The target is NifB, a bacterial nitrogenase molybdenum-iron cofactor biosynthesis protein.

Target sequence: MLIAVASKDGREINQHFGHAERFLIYEVEGDDAKLVDEKKVERYCSYDVDHPLRSHILEAIACALAGCRAVVCAQIGQAPQMAMERLGIDAYVADGLIKPTLVEIARVL

Starting nanobody: QLQLVESGGGLVQAGGSMRLSCAASRNIYNYIMGWHRQAPGKQRELVAKILTRATKYADSVKGRFTISRDNTKNTVYLQMNSLKVEDTAVYYCAAKSLSTGEEYWGQGTQVTVSS

In silico complex, binder last:
Amino acid sequence: MLIAVASKDGREINQHFGHAERFLIYEVEGDDAKLVDEKKVERYCSYDVDHPLRSHILEAIACALAGCRAVVCAQIGQAPQMAMERLGIDAYVADGLIKPTLVEIARVL
Amino acid sequence: QLQLVESGGGLVQAGGSMRLSCAASRNIYNYIMGWHRQAPGKQRELVAKILTRATKYADSVKGRFTISRDNTKNTVYLQMNSLKVEDTAVYYCAAKSLSTGEEYWGQGTQVTVSS
Repeated sequence: MLIAVASKDGREINQHFGHAERFLIYEVEGDDAKLVDEKKVERYCSYDVDHPLRSHILEAIACALAGCRAVVCAQIGQAPQMAMERLGIDAYVADGLIKPTLVEIARVL
Repeated sequence: QLQLVESGGGLVQAGGSMRLSCAASRNIYNYIMGWHRQAPGKQRELVAKILTRATKYADSVKGRFTISRDNTKNTVYLQMNSLKVEDTAVYYCAAKSLSTGEEYWGQGTQVTVSS
């Protein structure tokens, strides 16, 4: 299964959804998690909350993450969570090392 | 068998706060812990769950509710802030074994939010 992660360093879950300029795409199978792709995105928080382009950026991020079962971030707001979940992408807030965390999340998806 | 006992429910005015507790009869280290709720005439729904390092919230409670766990006390908490009448429900503590997938449920505690 595919899981998207917001990370500053490719090691830990330490980036907020709205501040991410990329998402790391992991393939998770059993007890194994492998980085398989990177999706570059415009930051959701580049514009004020009521700016007309903000919703278009969110839709672009949602499309970039299409096919993922989950997205994992250090923080995520209600509007982005709703957008992800409309596409069947569960939103999780986490910290710590990417790979062990994704293996645990995959067990409950 | 894991036993779960909820406490802290009751009557609260809209805009108020309340904290629920769930005491487990044994170590909860290898369990996914969560809170669910059921309003009259509705299906039981997830409110929040907590893994080792990850959490998930229902859209309707995000930003208002916080789940936490204290493994040394075998206890899970739900801090509920900015309560709305729509939050009125019976709240259930739940646990799922990471090794077997077996689920355990508490008896529930009533939360009533009045306007």

All structures and binding effects described here come from computation rather than measurement.

## K56R

The nanobody's Lys56, in CDR2 (numbering runs sequentially along each chain), formed a salt bridge with target Glu85 and lay against Tyr92. Changing it to arginine increased predicted affinity, and K56R became the working design.

Arg56 kept both partners, added a salt bridge to target Asp90 and packed against Asp90 and Ala91. Its broad guanidinium group probably let one side chain serve both carboxylates.

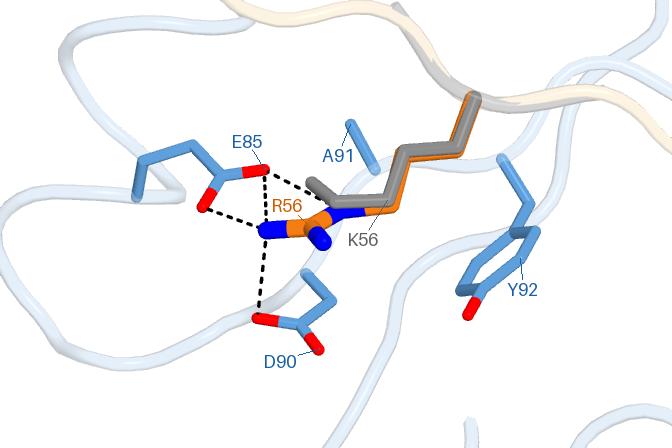
K56R with target Glu85, Asp90, Ala91 and Tyr92, showing the old side chain in gray, the new one in orange and the target in blue. The close-ups each come from a single predicted structure, whose polar contacts are dashed; the text counts only contacts that most of the models share.

## I28V

Ile28, in the binder's CDR1, had no stable contact with NifB. Shortened to valine, it gave a mutant that ranked far lower and was dropped.

No reliable bound pose emerged. The contacts do not explain this, though isoleucine may support the loop's shape.

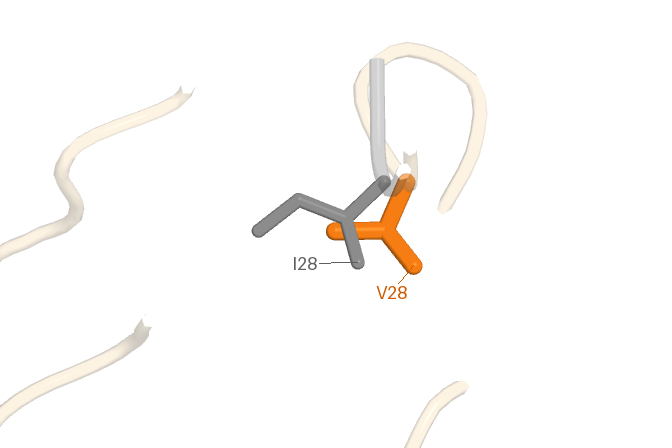
I28V laid onto the earlier design's pose, with no target residue close enough to draw.

## Y29D

The binder's neighboring Tyr29 also lacked a lasting target contact. Aspartate here was predicted to be advantageous, and Y29D was carried forward.

Asp29 found no steady partner either, so any benefit was presumably indirect, perhaps through loop conformation or overall charge.

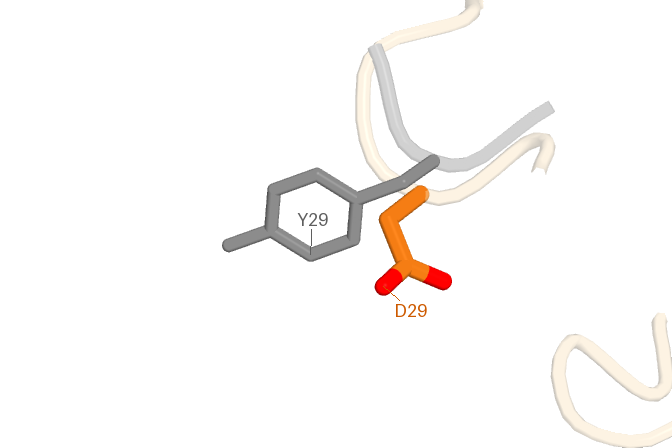
Y29D, with no target residue near enough to show.

## I32F

Ile32 in CDR1 rested against target Val108. The phenylalanine mutant ranked about level with the working design, which kept isoleucine.

Phe32 reached target Glu104 as well as Val108. The site seemed to have room for a ring, but the extra contact brought no clear gain.

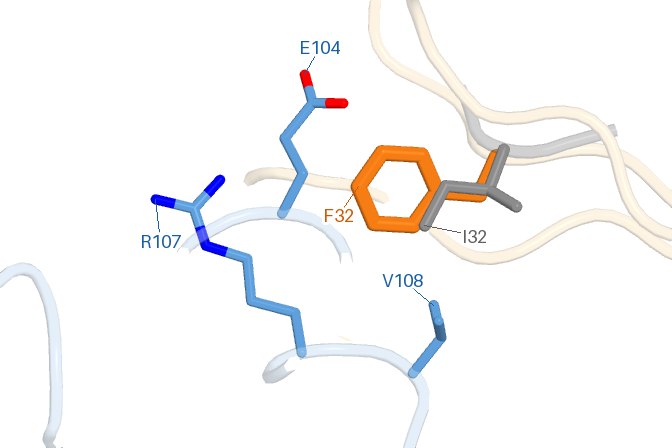
I32F with target Glu104, Arg107 and Val108.

## L51I

Leu51 in CDR2 packed against Glu104 and Ile105 on a target helix. Its isomer isoleucine scored far below it and was rejected.

The mutant could not be placed on NifB with confidence. Moving the branch closer to the backbone may have spoiled the fit against the helix, despite similar size and hydrophobicity.

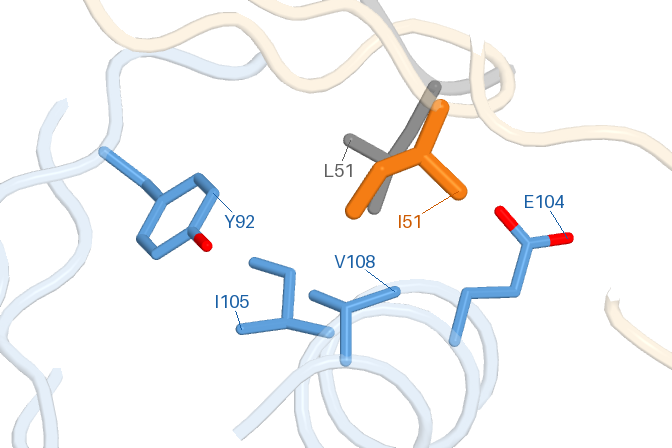
L51I with target Tyr92, Glu104, Ile105 and Val108.

## R53Y

The binder's Arg53 held Asp95, in a target loop, through a salt bridge and a hydrogen bond between backbones. With tyrosine there, the nanobody was predicted to bind more weakly, so arginine stayed.

Tyr53 lay instead against target Pro100, Thr101 and Glu104, its backbone hydrogen-bonding to Glu104. That packing apparently could not repay the loss of the Asp95 pairing.

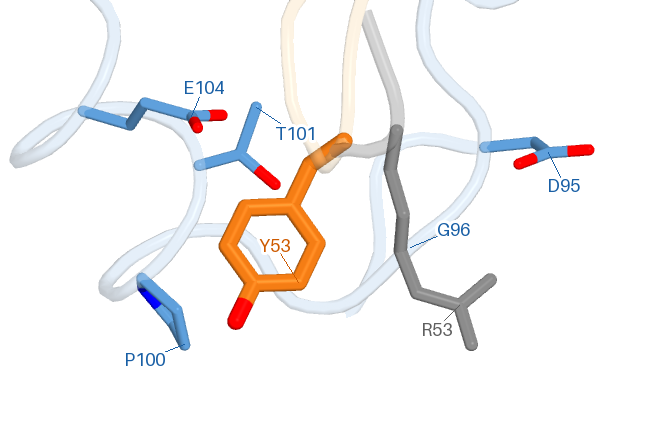
R53Y with target Asp95, Gly96, Pro100, Thr101 and Glu104.

## A54I

Ala54 in CDR2 touched target Ala94 and Ile105. Replacing it with isoleucine was predicted to be highly damaging, and the mutation was discarded.

There was no trustworthy pose to inspect. A space suited to a methyl group may simply be too tight for a branched side chain.

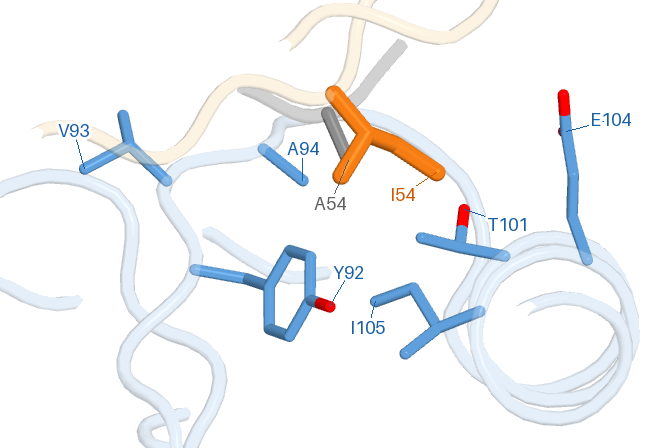
A54I with target Tyr92, Val93, Ala94, Thr101, Glu104 and Ile105.

## L51F/A54V

This mutant enlarged the binder's Leu51 and Ala54, which both contacted target Ile105. It ranked far below the working design, and neither change was kept.

Its binding mode was uncertain. Crowding against the helix is plausible, but the two mutations' effects cannot be separated.

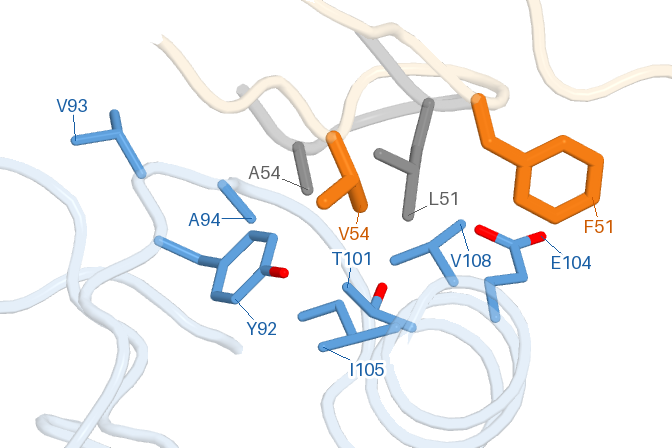
L51F/A54V with target residues including Tyr92, Ala94, Glu104 and Ile105.

## T52R/T55V

The binder's Thr52 hydrogen-bonded to target Glu104 through both backbone and side chain, while Thr55 paired its backbone with that of target Val93. Predicted affinity decreased sharply with arginine and valine in their places, so both threonines remained.

No convincing complex was obtained. Removing the hydroxyl at 52 could have cost a hydrogen bond, although T55V may have contributed too.

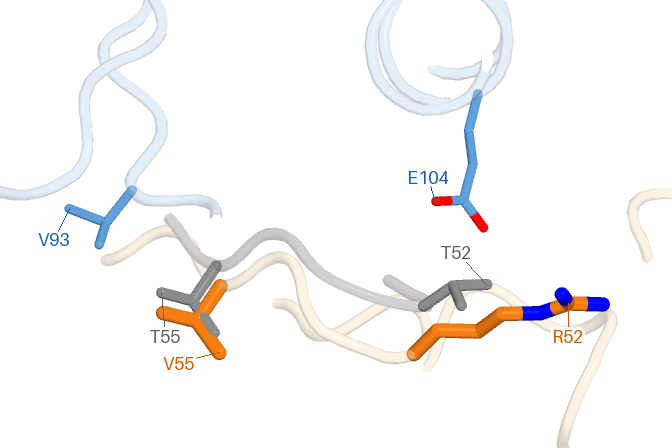
T52R/T55V laid onto the earlier design's pose, with target Val93 and Glu104.

## L51G

Glycine removed the binder side chain that leaned on target Glu104 and Ile105. The mutant was predicted to bind much more weakly and was set aside.

Gly51 only grazed Glu104. The binder's Ile32, Arg53 and Ala54 picked up contacts with that glutamate, but Arg53 lost its backbone bond to target Asp95. Lost packing and added flexibility probably let CDR2 shift.

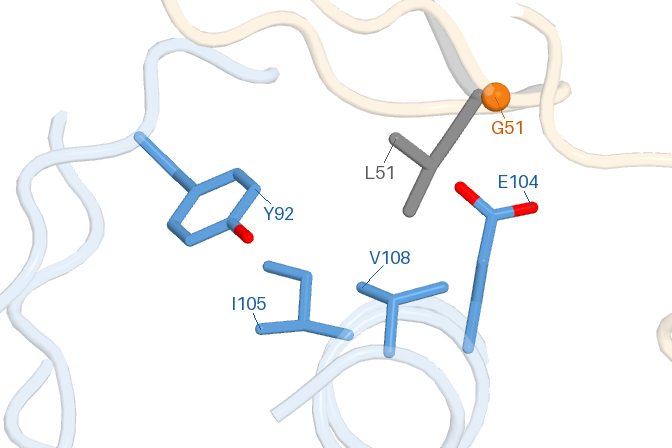
L51G with target Tyr92, Glu104, Ile105 and Val108.

## R56A/L98I

The binder's Arg56 bridged target Glu85 and Asp90, whereas Leu98 in CDR3 just brushed target Glu104 and Arg107. The double mutant scored far below the working design and went no further.

Ile98 remained peripheral, and Ala56 retained only target Tyr92. Hydrogen bonds from binder Arg53 to target Asp95 and from binder Asp59 to target Gln81 also disappeared. The lost salt bridges are the likelier cause, though R56A was not tested alone.

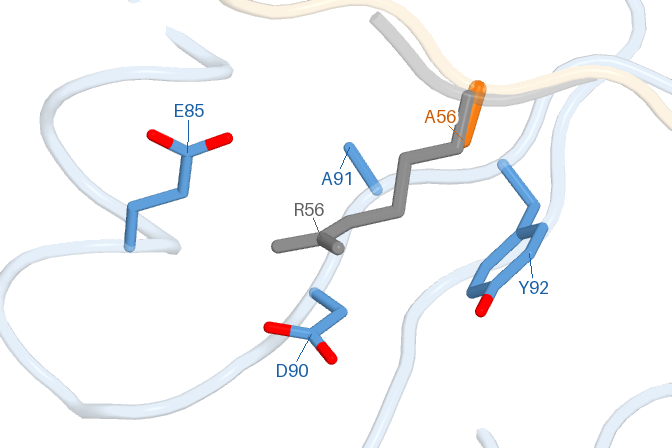
R56A with target Glu85, Asp90, Ala91 and Tyr92.

## L51A

Here the binder's Leu51, which covered target Glu104 and Ile105, was trimmed to alanine. The mutant ranked lower, though less severely than L51G, and leucine was retained.

Ala51 still packed against Glu104 but no longer reached Ile105. Since alanine also fared better than isoleucine, shape and backbone preference seem to matter here alongside hydrophobic bulk.

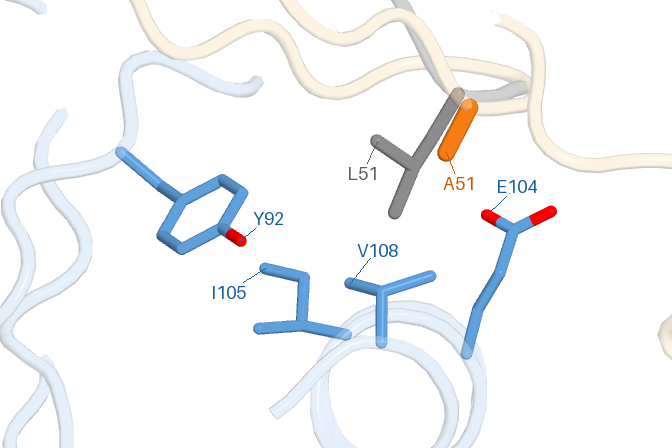
L51A with target Tyr92, Glu104, Ile105 and Val108.

## T55M/A58Y

In CDR2, Thr55 bonded to the backbone of target Val93, and Ala58 lightly touched target Gln81. Introducing methionine and tyrosine was predicted to be very damaging, leaving the working design unchanged.

Met55 kept the backbone bond and added packing on Val93, while Tyr58 had no consistent partner. Elsewhere, binder Asp59 lost its hydrogen bonds to target Gln78 and Gln81, and binder Arg53 its backbone bond to Asp95. One or both larger residues may have nudged the interface out of alignment.

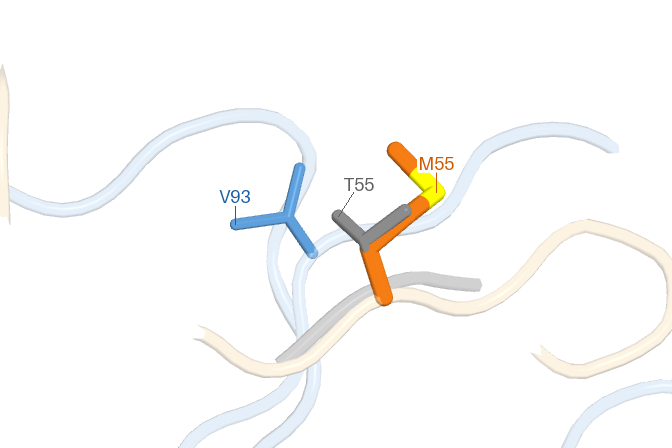
T55M with target Val93.

## R56F

Phenylalanine replaced the binder's Arg56, the partner of target Glu85, Asp90, Ala91 and Tyr92. Predicted affinity decreased greatly, and arginine was kept.

Phe56 lay against Asp90 and Tyr92 but could form no salt bridge. Taken with the lysine and alanine variants, this suggests that packing cannot stand in for positive charge at this acidic patch.

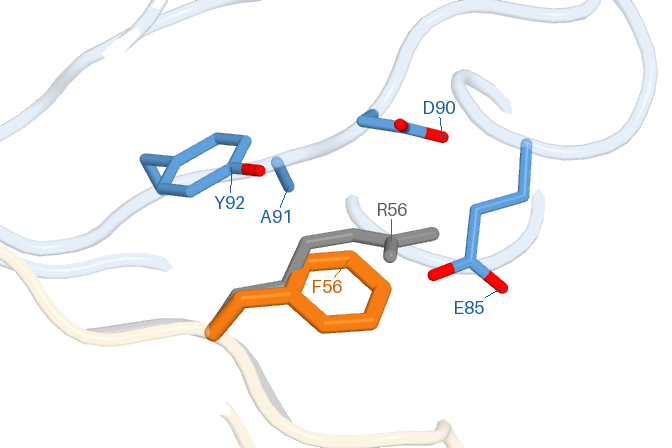
R56F with target Glu85, Asp90, Ala91 and Tyr92.

## I32L/K96T

The binder's Ile32 sat against target Val108, and Lys96 in CDR3 made glancing contact with target Arg107. With leucine and threonine, the nanobody was predicted to bind more tightly, and it became the working design.

Leu32 still met Val108, while Thr96 had no persistent contact. Binder Leu51 now reached Val108 too, binder Lys49 packed against target Tyr92, and binder Arg53 gained a hydrogen bond to the backbone of target Asp95. Better helix packing or less repulsion from Arg107 could explain the gain, but neither mutation was isolated.

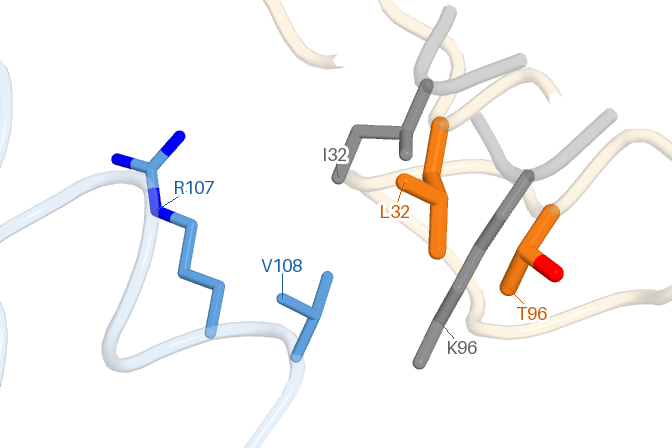
I32L/K96T with target Arg107 and Val108.

## A54R/R56G

The binder's Ala54 nestled against target Ile105, and its Arg56 paired with target Glu85 and Asp90. Changing them to arginine and glycine gave a mutant that ranked far lower and was not adopted.

No dependable pose was found. Crowding at 54 and lost salt bridges at 56 would both fit the earlier mutants.

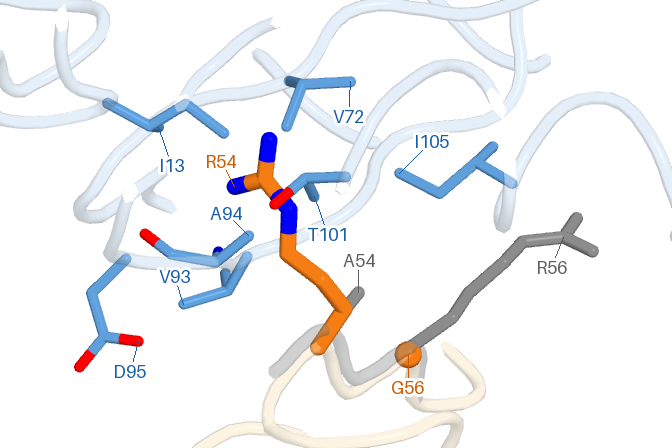
A54R/R56G laid onto the earlier design's pose, with target residues including Val93, Ala94, Asp95, Thr101 and Ile105.

## What the predictions favor

The best design carried Y29D/I32L/K56R/K96T and ranked far higher than the starting nanobody, with moderate confidence in its predicted interface.

Final sequence: QLQLVESGGGLVQAGGSMRLSCAASRNIDNYLMGWHRQAPGKQRELVAKILTRATRYADSVKGRFTISRDNTKNTVYLQMNSLKVEDTAVYYCAATSLSTGEEYWGQGTQVTVSS

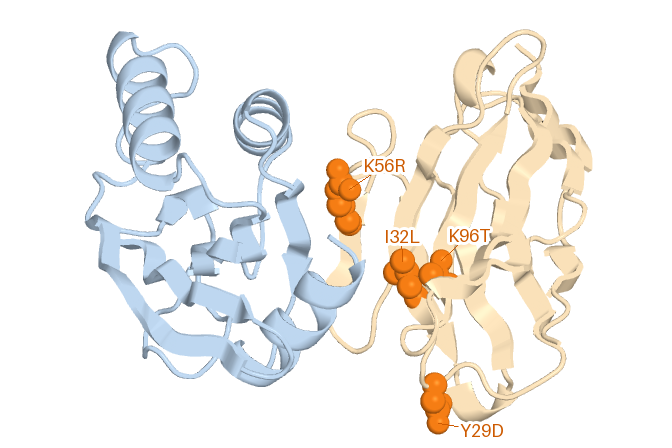
The final complex, with NifB in pale blue, the nanobody in pale orange and the Y29D/I32L/K56R/K96T side chains as orange spheres.

The predictions favor an interface carried by CDR2. Arginines suit binder positions 56 and 53, the first spanning target Glu85 and Asp90 and the second pairing with Asp95. Against the target helix bearing Glu104, Ile105 and Val108, they favor leucine at 51, a small alanine at 54 and a hydrophobic residue at the more permissive position 32.

Hydrogen bonds appear worth preserving from binder Thr52 to target Glu104, from the binder backbone at 55 to target Val93, and from framework Asp59 and Lys62 to the target around Gln81. Away from the interface, the binder did best with Ile28 and Asp29.

The changes to avoid are removing positive charge at 53 or 56, reshaping Leu51, enlarging Ala54, and adding local packing at the expense of the surrounding hydrogen bonds.